Biochemist: What surface does this minibinder cover on its target, a lipoyl-binding domain-containing protein from the Bacteroidota/Chlorobiota group?

Target: MNNEVVATIGQKTFSINASGDNRAVIDGSSYSYSFVLIKDDKYSLILNGRCYEVIASLPNNEPPTGKGEIVISLNGKIRTVQLDDARTYRLKSLFARSTAKSHHQTVRAPMPGIIARLEVSVGDEVVPGRGLLVLEAMKMENEIRSTTRGKVTRIFVDKGKIVEKGESLVIISSE

Starting binder: PTFEERFFRLSEEFREQLAQAGLNALGNVDRAERRGRYSPEEIRRMRQGAFDFIEESLRELERRQ

This is the structural model for those sequences.
Amino acid sequence: MNNEVVATIGQKTFSINASGDNRAVIDGSSYSYSFVLIKDDKYSLILNGRCYEVIASLPNNEPPTGKGEIVISLNGKIRTVQLDDARTYRLKSLFARSTAKSHHQTVRAPMPGIIARLEVSVGDEVVPGRGLLVLEAMKMENEIRSTTRGKVTRIFVDKGKIVEKGESLVIISSE
Amino acid sequence: PTFEERFFRLSEEFREQLAQAGLNALGNVDRAERRGRYSPEEIRRMRQGAFDFIEESLRELERRQ
Repeated sequence: MNNEVVATIGQKTFSINASGDNRAVIDGSSYSYSFVLIKDDKYSLILNGRCYEVIASLPNNEPPTGKGEIVISLNGKIRTVQLDDARTYRLKSLFARSTAKSHHQTVRAPMPGIIARLEVSVGDEVVPGRGLLVLEAMKMENEIRSTTRGKVTRIFVDKGKIVEKGESLVIISSE
Repeated sequence: PTFEERFFRLSEEFREQLAQAGLNALGNVDRAERRGRYSPEEIRRMRQGAFDFIEESLRELERRQ
């Protein structure tokens, strides 16, 4: 029976396989630990001979059974941990790659305004952070930048065009 | 063959269809769990139901191509 869980803290992910007997494998490294409730949401964690005081909101003071969000305080730092079972995580990752339309990204106007200038042409290759165009809105120039790597395959607008929020501006194809 | 292998044998259109449906089904379980109206056992059953739906959908798309 597979007890593998994927934990995400910020942008880092960890593969965790916990067995009964206070052992866990985290990203291939094996750990032995002691994790004991002291009172309410406060726990004692012993790991590598060191003792830590952990505050965690766990329903019924039991380990999570699957997915969820856990807020942990350790050494005065608060962290939010997102948990997924491994199967859910892999399916979500697989599906996200396919639905992200990593082959196409439609860049849309974040607000109404007027296109002040274009900074790319159809056929240009772009990387994340590359300027695409400038949208004048709210008495300010707002540079719209690519968030993906790819090629500009279509531009829907030109200098002087008035656009609404959500209006398509540029298509970038990766691959 | 693995689920991933079967998935990538689908046409791009069918992969996108399944991916959208799958993310929606999995997201519904996530929302239900976050709202806290269901026991852990009920959530586990919902998650298995989402997996079954995804597998059934894959089989249907495989038949159609």

Structural biologist: Mainly a target helix bearing L91, L94 and F95, with charged K67, D85 and K92 nearby. All three binder helices reach this surface. The complexes are models, so every binding outcome is a prediction, not a measurement.

Biochemist: Binder F8, in helix 1, rests against target L94. What's the likely effect of F8->E?

Structural biologist: Likely no real change, so the parent sequence stays. Glutamate only grazes L94, while binder E60 gains a salt bridge to target K165. The ring seems dispensable.

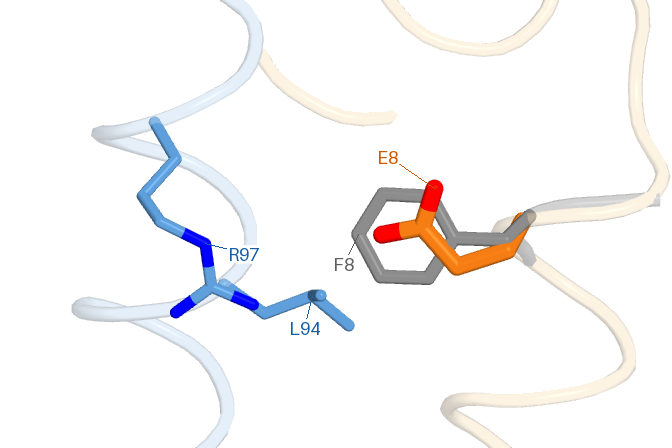
F8->E near target L94 and R97, with the old side chain gray, the new one orange and target residues blue. The close-ups each come from a single predicted structure, whose polar contacts are dashed; some don't hold up in repeat predictions, and the text doesn't count them.

Biochemist: Binder D30, in helix 2, forms salt bridges with target K67 and K92. Does D30->E weaken binding?

Structural biologist: No, predicted binding is about unchanged, and we keep aspartate. Glutamate preserves both bridges and packs against K92, but sits near target D84, whose like charge may offset any benefit.

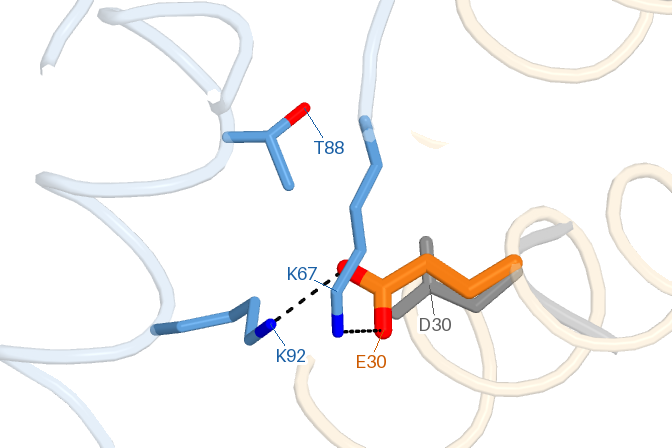
D30->E with target K67, T88 and K92.

Biochemist: Neighboring binder R31 has no steady target contact. Is R31->M a gain or a loss?

Structural biologist: Seemingly a wash in the model, so it isn't adopted. Methionine lies against target R145, apparently too little to matter here.

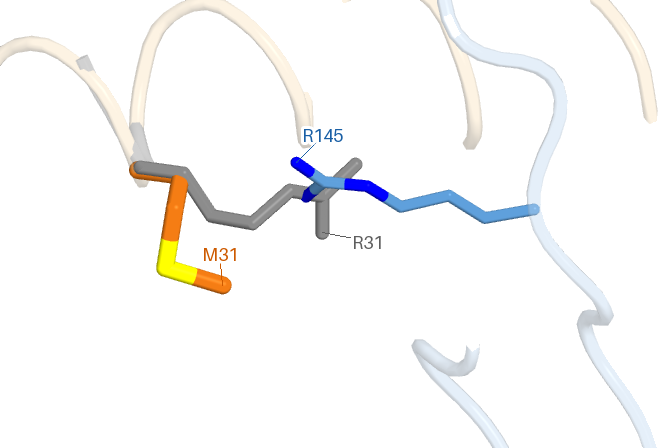
R31->M beside target R145.

Biochemist: Binder A19, in helix 2, touches target F95. Does A19->F reduce the binder's hold?

Structural biologist: Yes, the predicted hold is greatly reduced, and the candidate is dropped. No reliable pose emerges. A ring probably cannot fit where a methyl group meets the target helix.

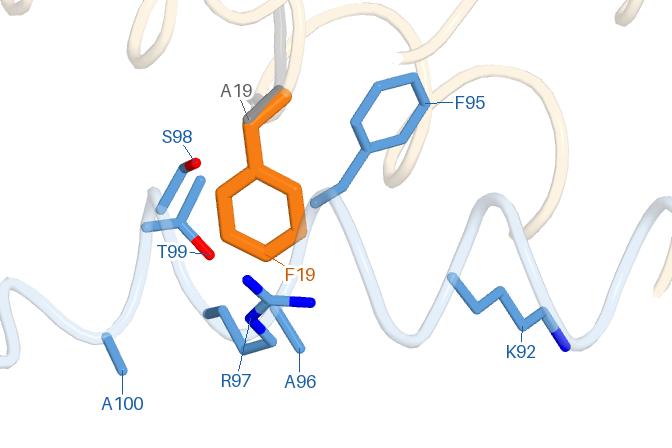
A19->F overlaid on the parent's pose, near target K92, F95 and S98.

Biochemist: Binder L26, also in helix 2, leans on target K92. After L26->H, how well does the candidate bind?

Structural biologist: Probably less well, so leucine stays. Histidine meets target T88 instead, and binder R47 ends up near the like-charged K92. Leucine presumably suits the lysine's hydrocarbon stem better than a polar ring does.

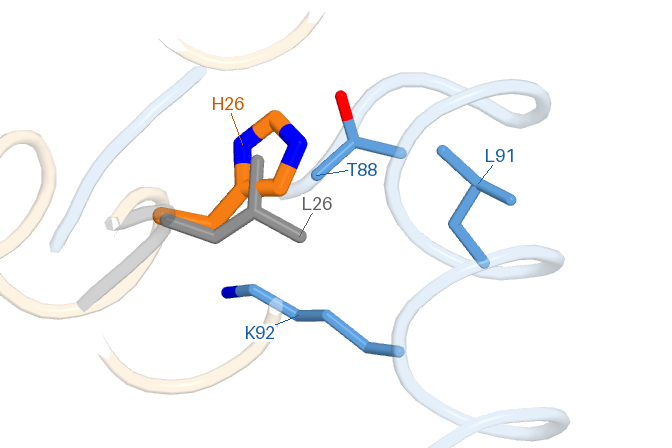
L26->H among target T88, L91 and K92.

Biochemist: Binder Q17, earlier in that helix, makes no consistent target contact. What should Q17->F do?

Structural biologist: Likely strengthen binding, and this becomes the parent sequence. The ring settles against target R108, P110, K165 and G166, probably covering proline and the nonpolar parts of long side chains. Binder Q20 gains a hydrogen bond to target T106's backbone and binder E60 pairs with K165, though binder D30 loses its bridge to target K67.

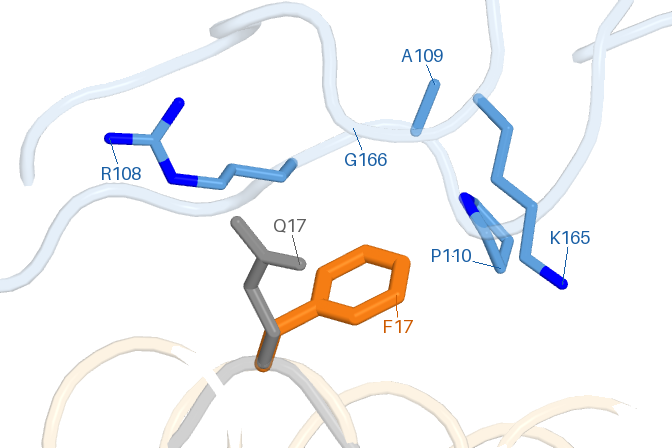
Q17->F with target R108, P110, K165 and G166.

Biochemist: Binder F7, in helix 1, contacts target L94, F95 and S98, while binder E16, in helix 2, brushes target S98 and A100. Do F7->P and E16->D together weaken binding?

Structural biologist: Yes, the prediction is far weaker, with no convincing pose, and neither is kept. Proline removes a ring and may distort the helix, but this candidate cannot separate the edits.

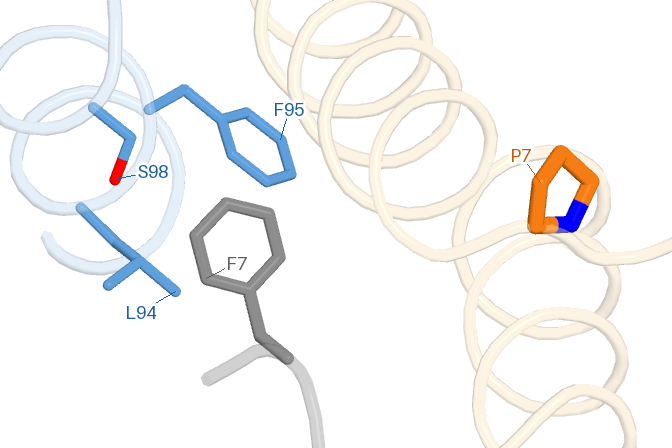
F7->P overlaid on the parent's pose, by target L94, F95 and S98.

Biochemist: Binder L18, in helix 2, grazes target F95, and binder I54, in helix 3, packs against it. Is L18->I with I54->V a gain or a loss?

Structural biologist: Seemingly neither in the model, so the parent sequence stands. Both new residues contact F95, suggesting that modest hydrophobic reshaping is tolerated.

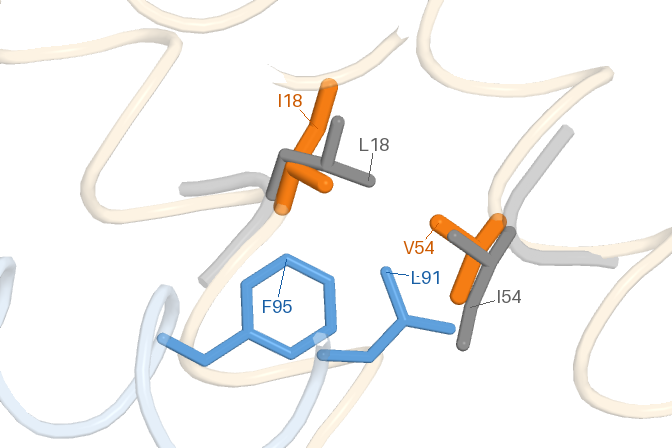
L18->I and I54->V around target L91 and F95.

Biochemist: Back to binder F7, against target L94, F95 and S98. Does F7->N alone loosen the hold?

Structural biologist: Yes, the predicted hold falls sharply, and we keep phenylalanine. Again no trustworthy pose appears. Both replacements remove a large hydrophobic side chain, which this patch appears to need.

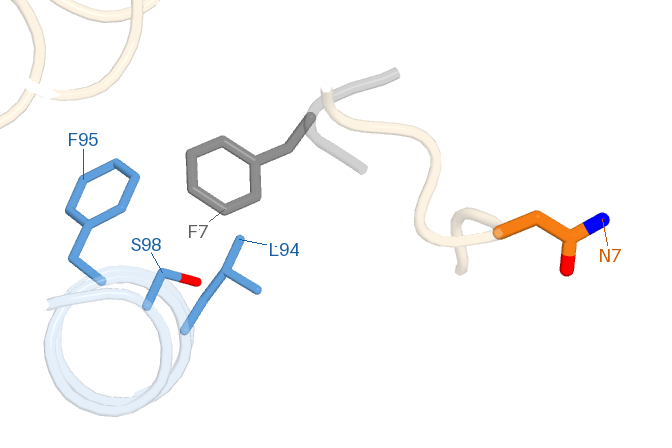
F7->N overlaid on the parent's pose, by target L94, F95 and S98.

Biochemist: Binder F17 covers target R108, P110, K165 and G166. How well does the candidate bind after F17->M?

Structural biologist: Probably less well, so F17 remains. Methionine only skims R108, and binder S57 and E60 lose their polar links to K165. With glutamine also poorer, a broad ring seems to suit this site better than a flexible chain.

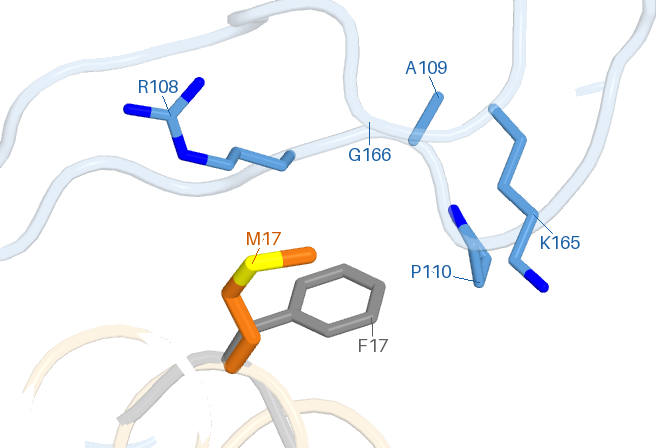
F17->M with target R108, P110, K165 and G166.

Biochemist: Binder G27, in helix 2, has no lasting target contact. What's the likely effect of G27->Y?

Structural biologist: Likely a gain, giving a new parent sequence. Tyrosine only lightly touches target G129, R145 and S146. However, binder L26 now reaches target F95, and binder N28 hydrogen-bonds to target R145 and the E143 backbone. The benefit may be indirect, perhaps because replacing glycine steadies the helix.

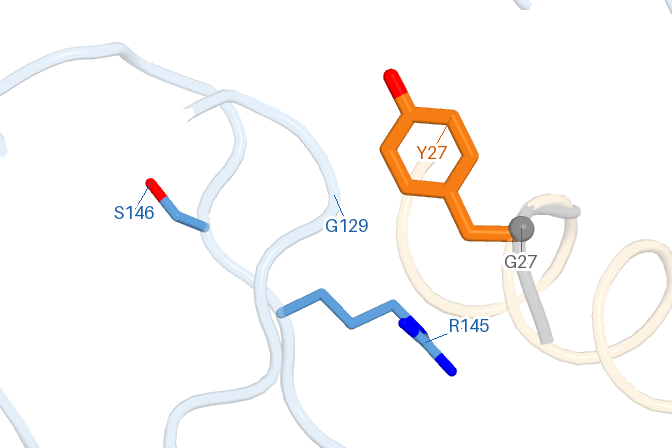
G27->Y near target G129, R145 and S146.

Biochemist: Binder L26 now rests on target K92 and F95. Does L26->V make a weaker binder?

Structural biologist: Yes, it is predicted to be weaker and is set aside. Valine keeps K92 but misses F95, and binder N24 and N28 lose hydrogen bonds. Taken with histidine, this suggests that both leucine's reach and its nonpolar character matter.

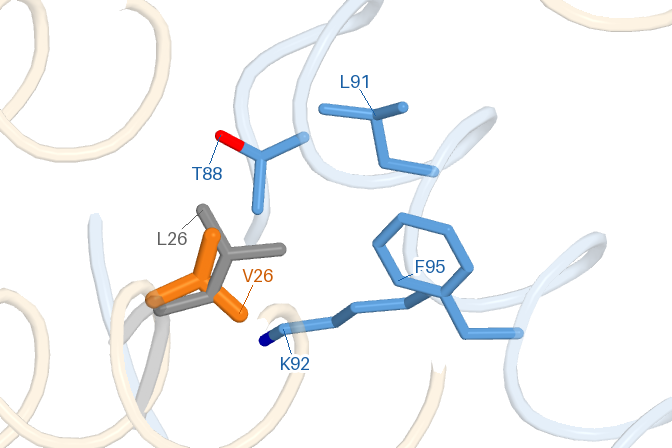
L26->V with target K92 and F95.

Biochemist: Binder N24, in helix 2, touches target I144 and hydrogen-bonds to the backbone of target E143 and R145. Is N24->R a gain or a loss?

Structural biologist: A predicted loss, so asparagine stays. Arginine keeps the I144 contact without those bonds, and binder A21 and F53 leave target P110 and M111. A short amide probably fits this strand's backbone better.

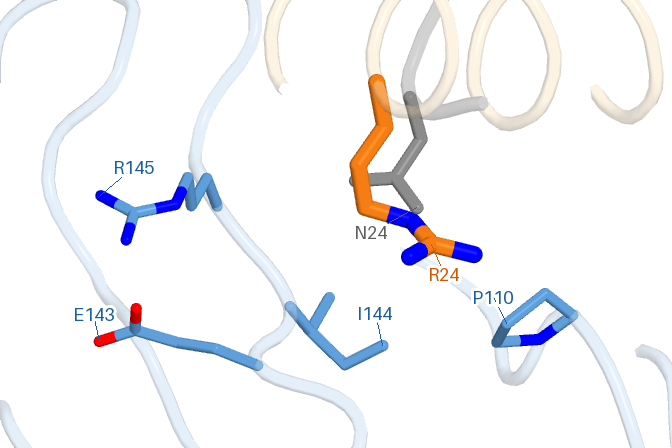
N24->R beside target E143, I144 and R145.

Biochemist: Next door, binder L23 contacts target K92, F95 and T147. Does L23->F reduce the hold?

Structural biologist: Yes, the modeled hold is reduced, and leucine is retained. Phenylalanine keeps only T147, and binder N24 loses its bond to target E143. The ring may be too bulky to nestle against the target helix.

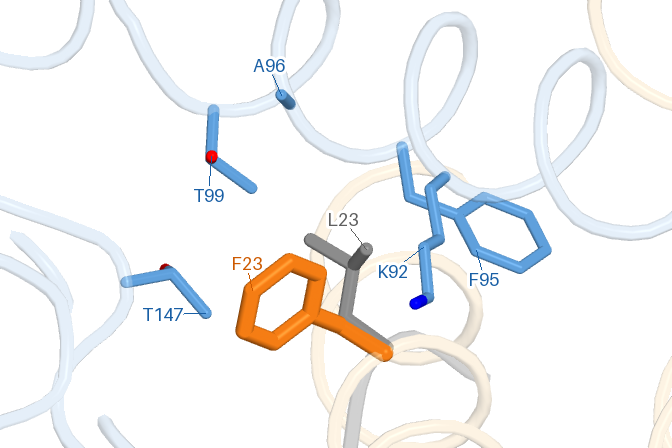
L23->F among target K92, F95 and T147.

Biochemist: In helix 2, binder R31 now pairs with target E143 but lies against the like-charged target R145. Binder R34 grazes target L58, E62 and E69. After R31->M with R34->A, how well does the candidate bind?

Structural biologist: Probably better, and both enter the parent sequence. Methionine packs against target P63 and R145, alanine skims target L58, P59 and P63, and binder Y27 gains contact with target T147. Less positive charge near R145 may outweigh the lost salt bridge. R31->M alone was neutral, but in an earlier parent sequence, so neither edit can take sole credit.

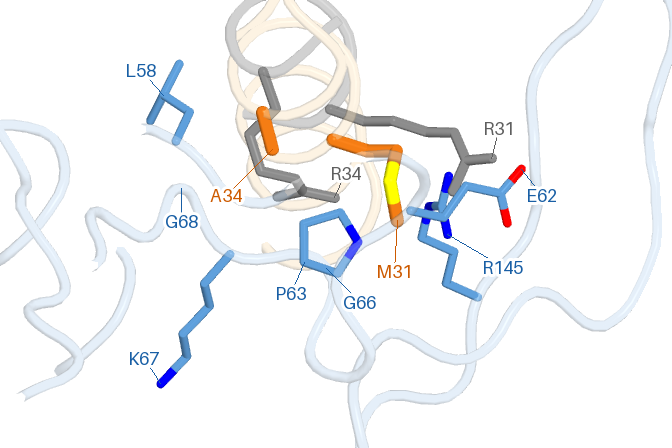
R31->M and R34->A near target L58, P63 and R145.

Biochemist: Binder N24 now hydrogen-bonds to target N142 as well as the E143 and R145 backbone. What would N24->I do?

Structural biologist: Likely weaken binding, so it isn't kept. Isoleucine touches target I144 but cannot form those bonds, and binder Y27 slips off target G129 and T147. As with arginine, packing seems a poor substitute for the amide's bonds.

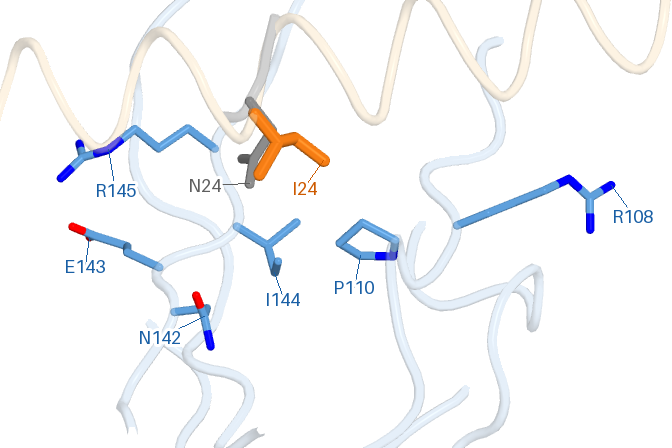
N24->I beside target N142, E143, I144 and R145.

Biochemist: Which design is best overall?

Structural biologist: The one carrying Q17->F, G27->Y, R31->M and R34->A. It has a confidently modeled interface and is predicted to bind far better than the start.

Final binder: PTFEERFFRLSEEFREFLAQAGLNALYNVDMAEARGRYSPEEIRRMRQGAFDFIEESLRELERRQ

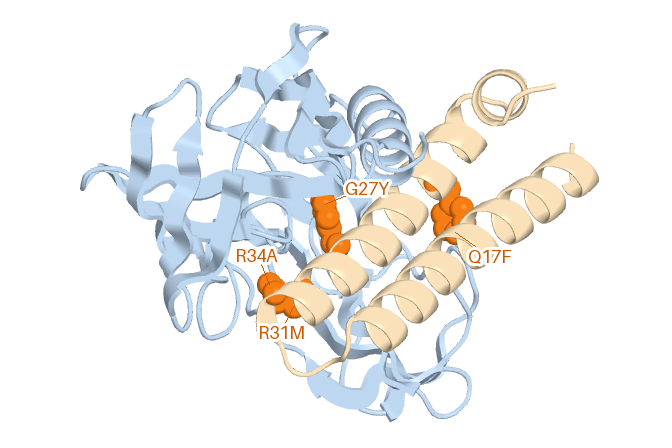
The final complex, with the target pale blue, the binder pale orange and side chains that differ from the start as orange spheres.

Biochemist: What does this target want from a binder?

Structural biologist: The predictions favor hydrophobic cover for target L91, L94 and F95, with phenylalanine at binder position 7, a small residue at 19, and leucines at 23 and 26 reaching target K92 and F95. Binder F3, F51 and I54 also line that helix. Beside it, they favor a ring at binder 17 against target P110, asparagine at 24 bonding to the target's N142 to R145 strand with help from binder N28, tyrosine at 27, and the uncharged M31 and A34 as a pair.

Binder positions 8, 18, 30 and 54 tolerate the edits tried. The models argue against bulky rings at 19 or 23, a shorter or polar residue at 26, losing the rings at 7 or 17, and giving up the hydrogen bonds at 24.